# Mutating a nanobody against an archease domain-containing protein

The target is an archease domain-containing protein from Planctomycetota.

Target sequence: MTRRIYRFDFPAHVDIKDVQASMVLALFAVESLYGRARIRLEAGQYIDREAKSCVIDADTEVGTDLARLFTGFLSREYGDDGFRVSSVETSVRHTSQPSSATNRQASTFCD

Starting nanobody, numbered sequentially along its chain: EVQLVESGGGQVETGGSLRLSCQASGSFSDALLRAWFRQRPGKEREFVATIARSGRTTTYGSSVKGRFTISRDNAKSTVYLQMNSLKPEDTAVYYCYAFTSDDDSWGQGTQVTVSS

Modelled complex:
């Protein structure tokens, strides 16, 4: 089984905290469409502040919409050329590293 | 300690307008994200509008797009929600939200009631 992962990379001048705010907004927007329970199960994402990167698990309907909304917010803030987006398919049968976005979420919307 | 204070709610007829205000203080005065949410009777809290600190990015929920406008006044640390063409389904408690990356906060809410 393969999963589609969207990876976002940001240049040094971008403040990763503003990127985190855009992710928070995208998660709220997706929550309003699908409900809180589906977000917890299906909206995998992770922000690496040191690497200035983040990933979204786009293998679900919710994750795909999250990636689309987040990309839209980034484009409005930084322009289409202000960040890099790539897609990667990867195996999720087994991993020895905690690279899944759902295991490393730094923010919560549960209050 | 209260760091987000909403005002401007009330009762209005269908087709009318209201303007909500949310003033931030303390660590939330320079929040990275300001937003409005609402909770209709018996429903979960839902996204209404947001504005980034830069002012460059605004986004709206589909049910309010074209009718509501979010704006900010940085000198007053205040965001506004201009609500036009109000409908009975807009009846809700409206909450201001702010995010600083390290913390977030919600206002206490202001009631908006739209009568037919």
């Amino acid at each position: 089984m393969t999963r589609r992962i969207y990876r976002f990379d940001f240049p040094a001048h971008v403040d990763i905290k503003d990127v985190q705010a855009s992710m928070v907004l995208a998660l709220f927007a997706v929550e309003s469409l699908y409900g809180r329970a589906r977000i917890r199960l299906e909206a995998g994402q992770y922000i690496d502040r040191e690497a200035k990167s983040c990933v979204i698990d786009a293998d679900t309907e919710v994750g795909t919409d999250l990636a689309r909304l987040f990309t839209g917010f980034l484009s409005r803030e930084y322009g289409d050329d202000g960040f890099r987006v790539s897609s990667v398919e990867t195996s999720v049968r087994h991993t020895s590293q905690p690279s899944s976005a759902t295991n490393r979420q730094a923010s919560t919307f549960c209050d | 300690e209260v760091q987000l204070v909403e005002s401007g709610g009330g009762q209005v007829e269908t087709g009318g307008s209201l303007r909500l205000s949310c003033q931030a203080s303390g660590s939330f005065s320079d929040a990275l994200l300001r937003a409005w949410f609402r909770q209709r009777p018996g429903k979960e809290r839902e996204f209404v509008a947001t504005i980034a600190r830069s002012g460059r990015t605004t986004t709206y929920g589909s049910s309010v797009k074209g009718r509501f406008t979010i704006s900010r006044d940085n000198a007053k640390s205040t965001v506004y929600l201009q609500m036009n063409s109000l409908k009975p389904e807009d009846t809700a408690v409206y909450y201001c939200y702010a995010f600083t990356s390290d913390d977030d906060s919600w206002g206490q809410g202001t009631q908006v009631t739209v009568s037919s």

All structures and binding effects described here are predicted by computation, and none has been measured.

1. The first variant changes the binder's D to N at position 30 and F to W at position 99, and it ranks better than the starting design. Position 30, in CDR1, makes no lasting target contact in either form. In CDR3, W99 lies against target Q20, A21 and V24, as F99 did. Its larger ring may cover this helical patch more fully, although neither mutation is tested alone. Both carry forward in the current lead.

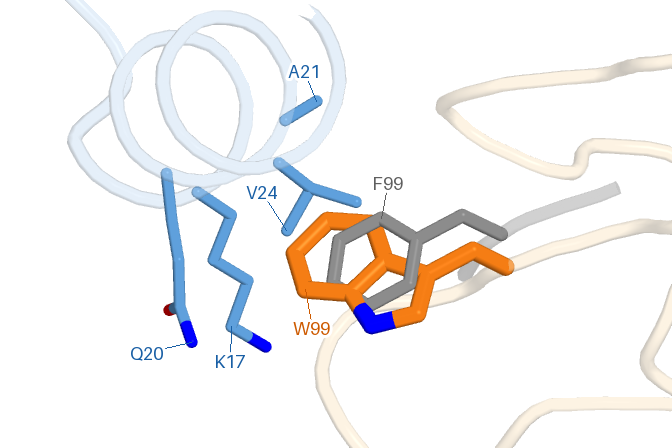
F to W at position 99, with the old side chain gray, the new one orange, and target K17, Q20, A21 and V24 blue. Each close-up shows one of several predicted models, with close polar atoms joined by dashes; a bond that most other predictions lack is treated as absent in the text.

2. Combining L to F at position 32 with R to D at position 53 is predicted to destabilize the complex greatly. In the current lead, L32 rests on target K17, and R53 in CDR2 forms salt bridges with target D15 and D18. The variant cannot be placed reliably. Repulsion between acidic side chains is a plausible cause, though the new ring may contribute.

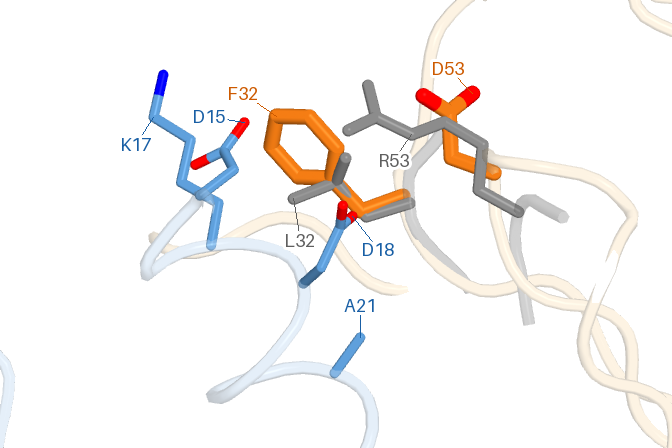
L to F at position 32 and R to D at position 53, beside target D15, K17, D18 and A21.

3. With L to I at position 33 and W to F at position 99, the binder ranks far worse. Its L33 had fitted against target A21, V24 and L25, but now no dependable binding mode emerges. Because the starting design accommodates F99, suspicion falls on the differently branched I33, without proof.

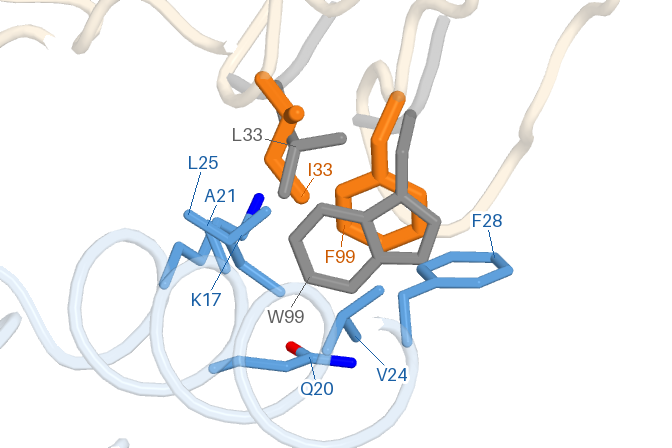
L to I at position 33 and W to F at position 99, near target Q20, A21, V24 and L25.

4. Mutating T to I at position 50 and Y to L at position 97 leaves expected affinity about unchanged. Binder I50 keeps target L25 and adds F28 and F109, while binder L97 trades target F28 for F109. The hydrophobic packing seems rearranged without net benefit, and the current lead stays.

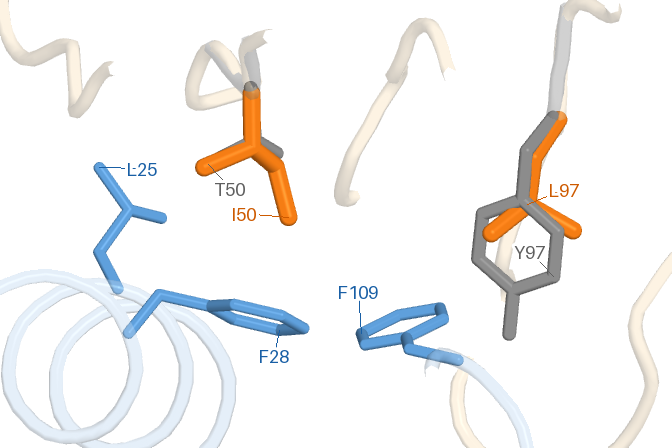
T to I at position 50 and Y to L at position 97, with the old binder overlaid on the new pose near target L25, F28 and F109.

5. A single mutation, L to A at position 32, is expected to reduce affinity. Binder L32 leans on target K17, whereas alanine only grazes target D18 and A21. A methyl group is probably too short to reach the nonpolar stem of the lysine.

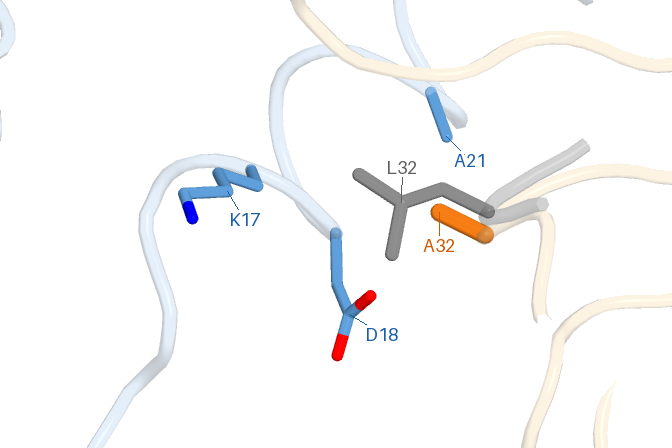
L to A at position 32, beside target K17, D18 and A21.

6. A variant with L to T at position 32 and R to E at position 56 is far less likely to bind, by the model. It replaces the leucine against target K17 and puts an acid where binder R56 formed a salt bridge with target E77. Either change could hurt, and the variant's placement is too uncertain to tell them apart.

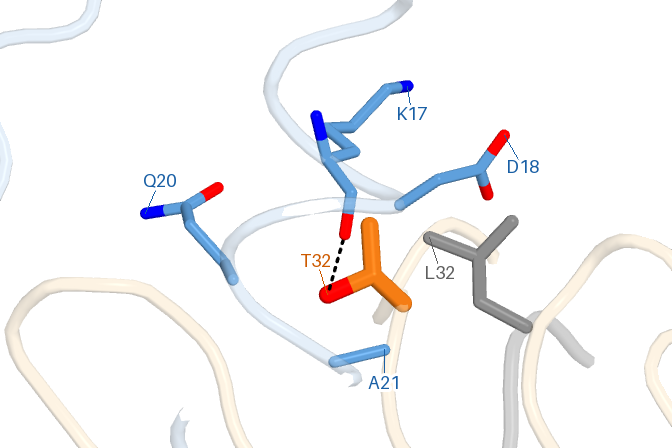
L to T at position 32, near target K17, D18, Q20 and A21.

7. Changing D to G at position 103 ranks worse. Neither residue at this CDR3 position holds a target contact, so contacts do not explain the result. Glycine might make the loop more flexible.

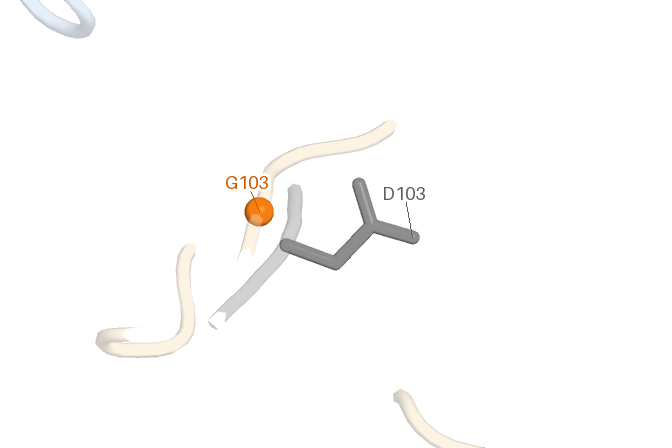
D to G at position 103, with no target residue near enough to draw.

8. Together, L to S at position 32 and Y to H at position 97 are expected to reduce affinity sharply. The current lead uses these positions to cover target K17 and F28, and the variant finds no convincing fit. Smaller, more polar side chains presumably pack less well at one or both sites.

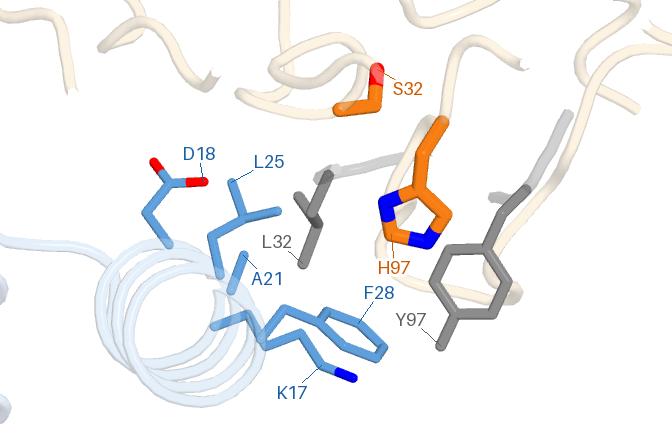
L to S at position 32 and Y to H at position 97, near target K17, L25 and F28.

9. Predicted stability is essentially the same after D to E at position 104. Neither acid engages the target steadily, which may explain the tolerance. Binder L33 loses contact with target A21 at no evident cost, and the mutation is not kept.

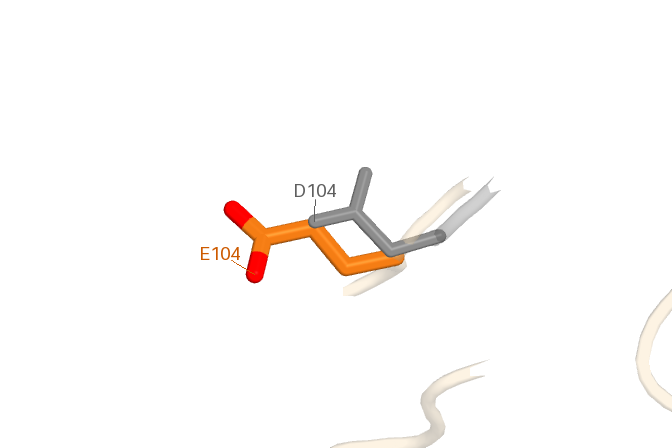
D to E at position 104, with no target residue within drawing range.

10. The mutation T to W at position 57 is predicted to destabilize the complex severely. Binder T57 nestles against target L25 and F73 and hydrogen bonds to E77. Tryptophan lacks its hydroxyl and may be too broad and rigid here, although there is no trustworthy structure to confirm this.

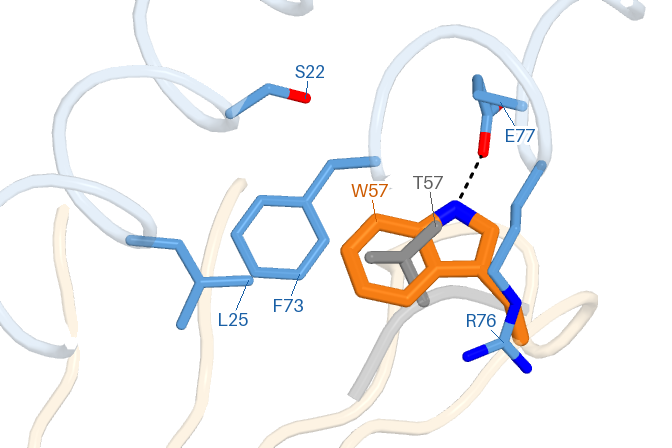
T to W at position 57, among target S22, L25, F73, R76 and E77.

11. By the model, S to N at position 101 makes the nanobody less likely to bind. Asparagine retains the serine's contact with target K17 and adds a hydrogen bond to target R49. These contacts do not account for the decline, a reminder that an added hydrogen bond need not pay off.

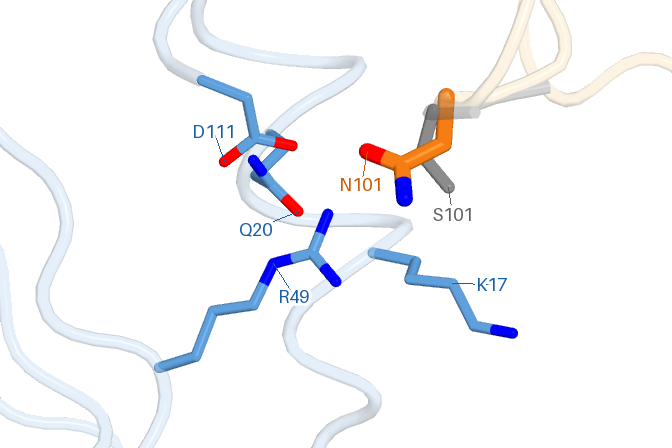
S to N at position 101, near target K17, Q20, R49 and D111.

12. Pairing R to K at position 56 with S to Y at position 101 ranks about level with the current lead. Binder Y101 spreads over target K17, Q20 and R49, hydrogen bonding to the last. However, binder K56 lacks the salt bridge to target E77, and binder T50 replaces Y97 against target F28. Gains and losses may cancel, and neither mutation is retained.

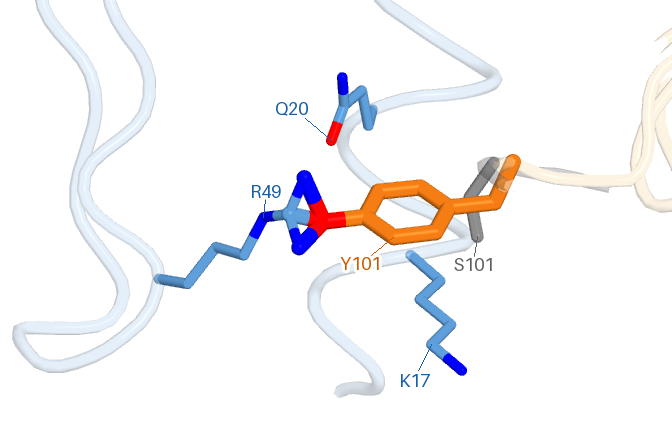
S to Y at position 101, beside target K17, Q20 and R49.

13. The variant carrying S to Y at position 54 and S to L at position 101 ranks much worse. Binder S54 had hydrogen bonded to target E77, and binder S101 had touched target K17. The new arrangement is unresolved, but tyrosine may hold its hydroxyl too far out to preserve that bond. The leucine's share is unknown.

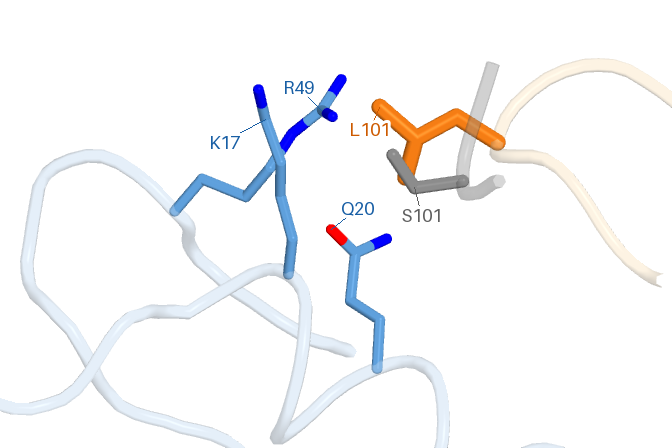
S to L at position 101, beside target K17, Q20 and R49.

14. Introducing S to Q at position 101 and D to W at position 102 is expected to reduce affinity substantially. In the current lead, S101 meets target K17 and D102 only brushes target R49. Added bulk or the loss of negative charge near these basic residues could matter, but the variant's contacts cannot be assigned.

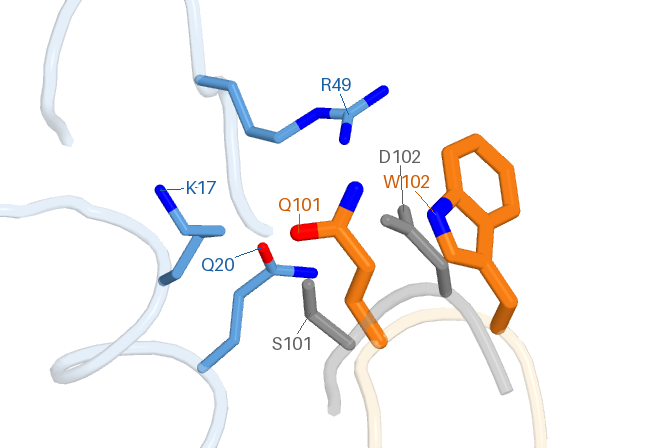
S to Q at position 101 and D to W at position 102, near target K17, Q20 and R49.

15. With Y to V at position 97 and S to E at position 101, binding becomes far less likely, by the model. No clear docking geometry results. Valine may fall short of target F28, which the tyrosine ring reached, and any attraction between the glutamate and target K17 fails to rescue the pair.

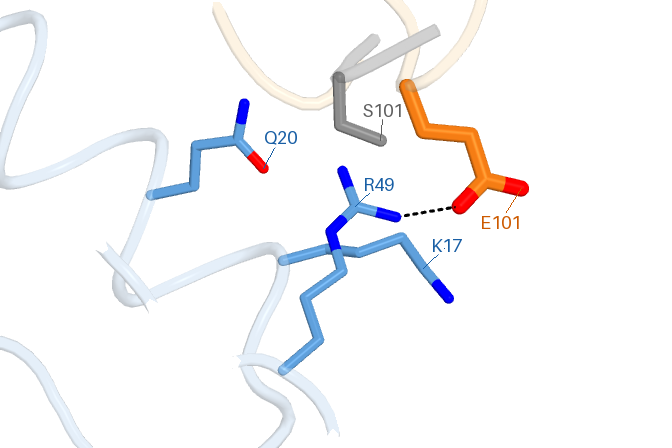
S to E at position 101, beside target K17, Q20 and R49.

16. Changing A to K at position 52 and T to R at position 57 has little effect on predicted stability. The binder shifts, and its K52 forms salt bridges with target D18 and E77 while its R57 hydrogen bonds to the backbone of target R76. Meanwhile, binder R53 loses its salt bridges, binder S54 switches from target E77 to D18, and binder R45 nears the like-charged target R36. The exchange appears even, so the current lead stands.

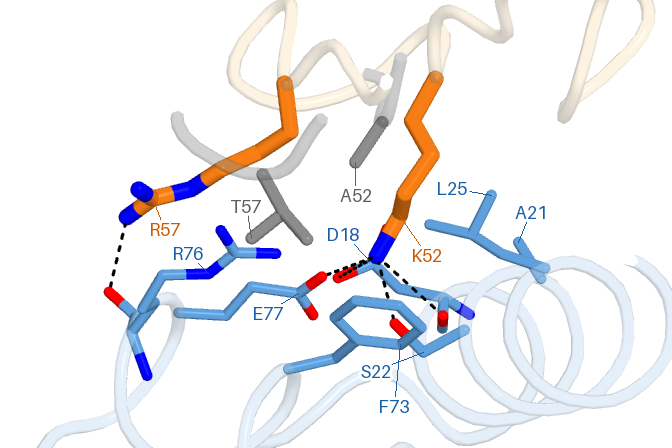
A to K at position 52 and T to R at position 57, near target D18, S22, R76 and E77.

17. On its own, R to E at position 53 ranks far worse. It puts a negative charge where the binder's arginine paired with target D15 and D18, and no credible complex is modelled. This supports the charge repulsion suspected in variant 2.

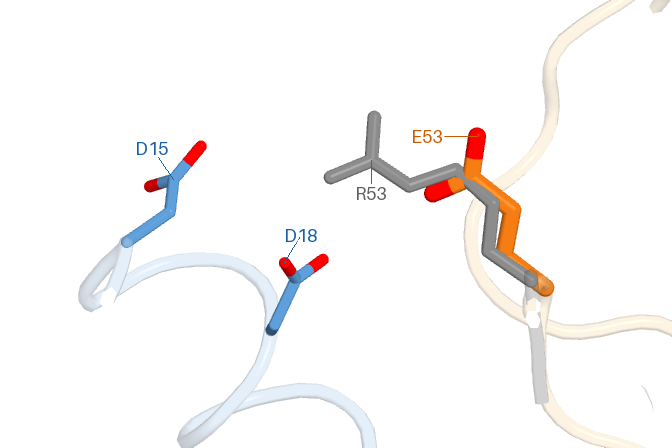
R to E at position 53, beside target D15 and D18.

18. Mutating R to Q at position 56 and W to L at position 99 is predicted to destabilize the complex strongly. Glutamine cannot form the salt bridge to target E77, and leucine offers less surface to target Q20, A21 and V24. With the binder's orientation in doubt, either loss could be responsible.

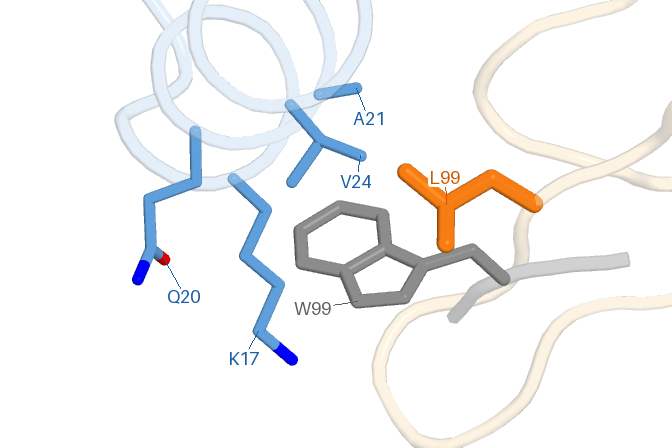
W to L at position 99, near target K17, Q20, A21 and V24.

19. The mutation A to L at position 52 is expected to enhance affinity greatly. Alanine scarcely reached target L25 and E77, whereas leucine sits against both, along with A21 and S22. Binder T58 also gains a backbone hydrogen bond to target R76. Leucine appears to fill a gap beneath CDR2 while preserving the binder's R53 salt bridges, which variant 16 lost. This variant becomes the current lead.

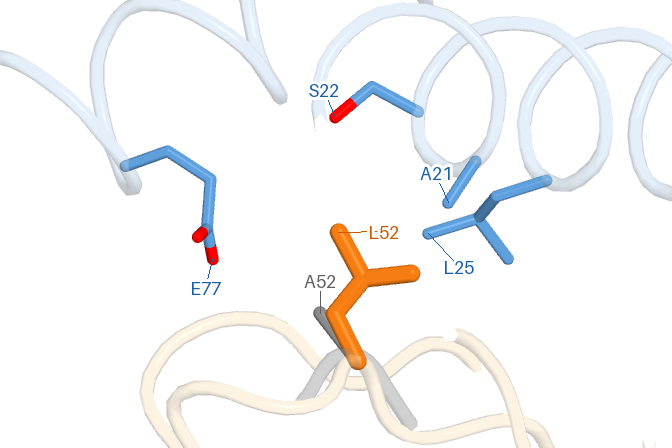
A to L at position 52, among target A21, S22, L25 and E77.

The best design overall carries D to N at position 30, A to L at position 52 and F to W at position 99. It ranks far better than the start, and its interface is predicted with moderate confidence.

Final sequence: EVQLVESGGGQVETGGSLRLSCQASGSFSNALLRAWFRQRPGKEREFVATILRSGRTTTYGSSVKGRFTISRDNAKSTVYLQMNSLKPEDTAVYYCYAWTSDDDSWGQGTQVTVSS

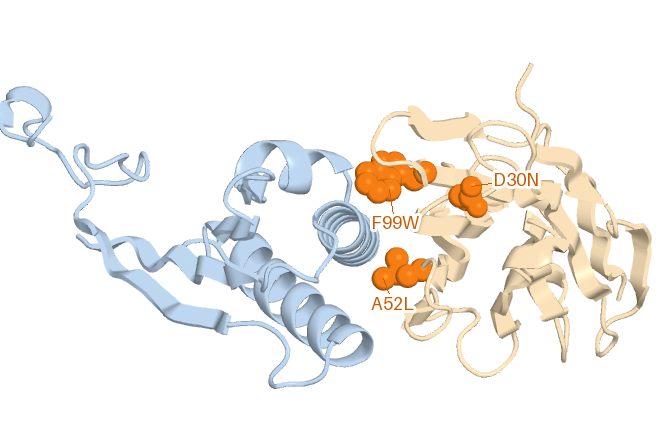
The whole final complex, with the target pale blue, the binder pale orange and side chains that differ from the start as orange spheres.

The predictions favor a binder that covers the target's helical surface around A21, V24, L25 and F28 with nonpolar side chains: leucine at binder positions 33 and 52, and aromatic rings at 97 and 99. The evidence is clearest for L52, which is tested alone. At the edge of this patch, binder L32 is preferred against target K17.

Around that core, the predictions favor binder R53 facing target D15 and D18, and the small hydroxyl-bearing binder residues S54 and T57, with R56 alongside, facing target E77. They argue against an acid at binder position 53, alanine at 32, tryptophan at 57, asparagine at 101 and glycine at 103. An acid at 56 and smaller residues at 99 also look risky, though they appear only alongside other mutations.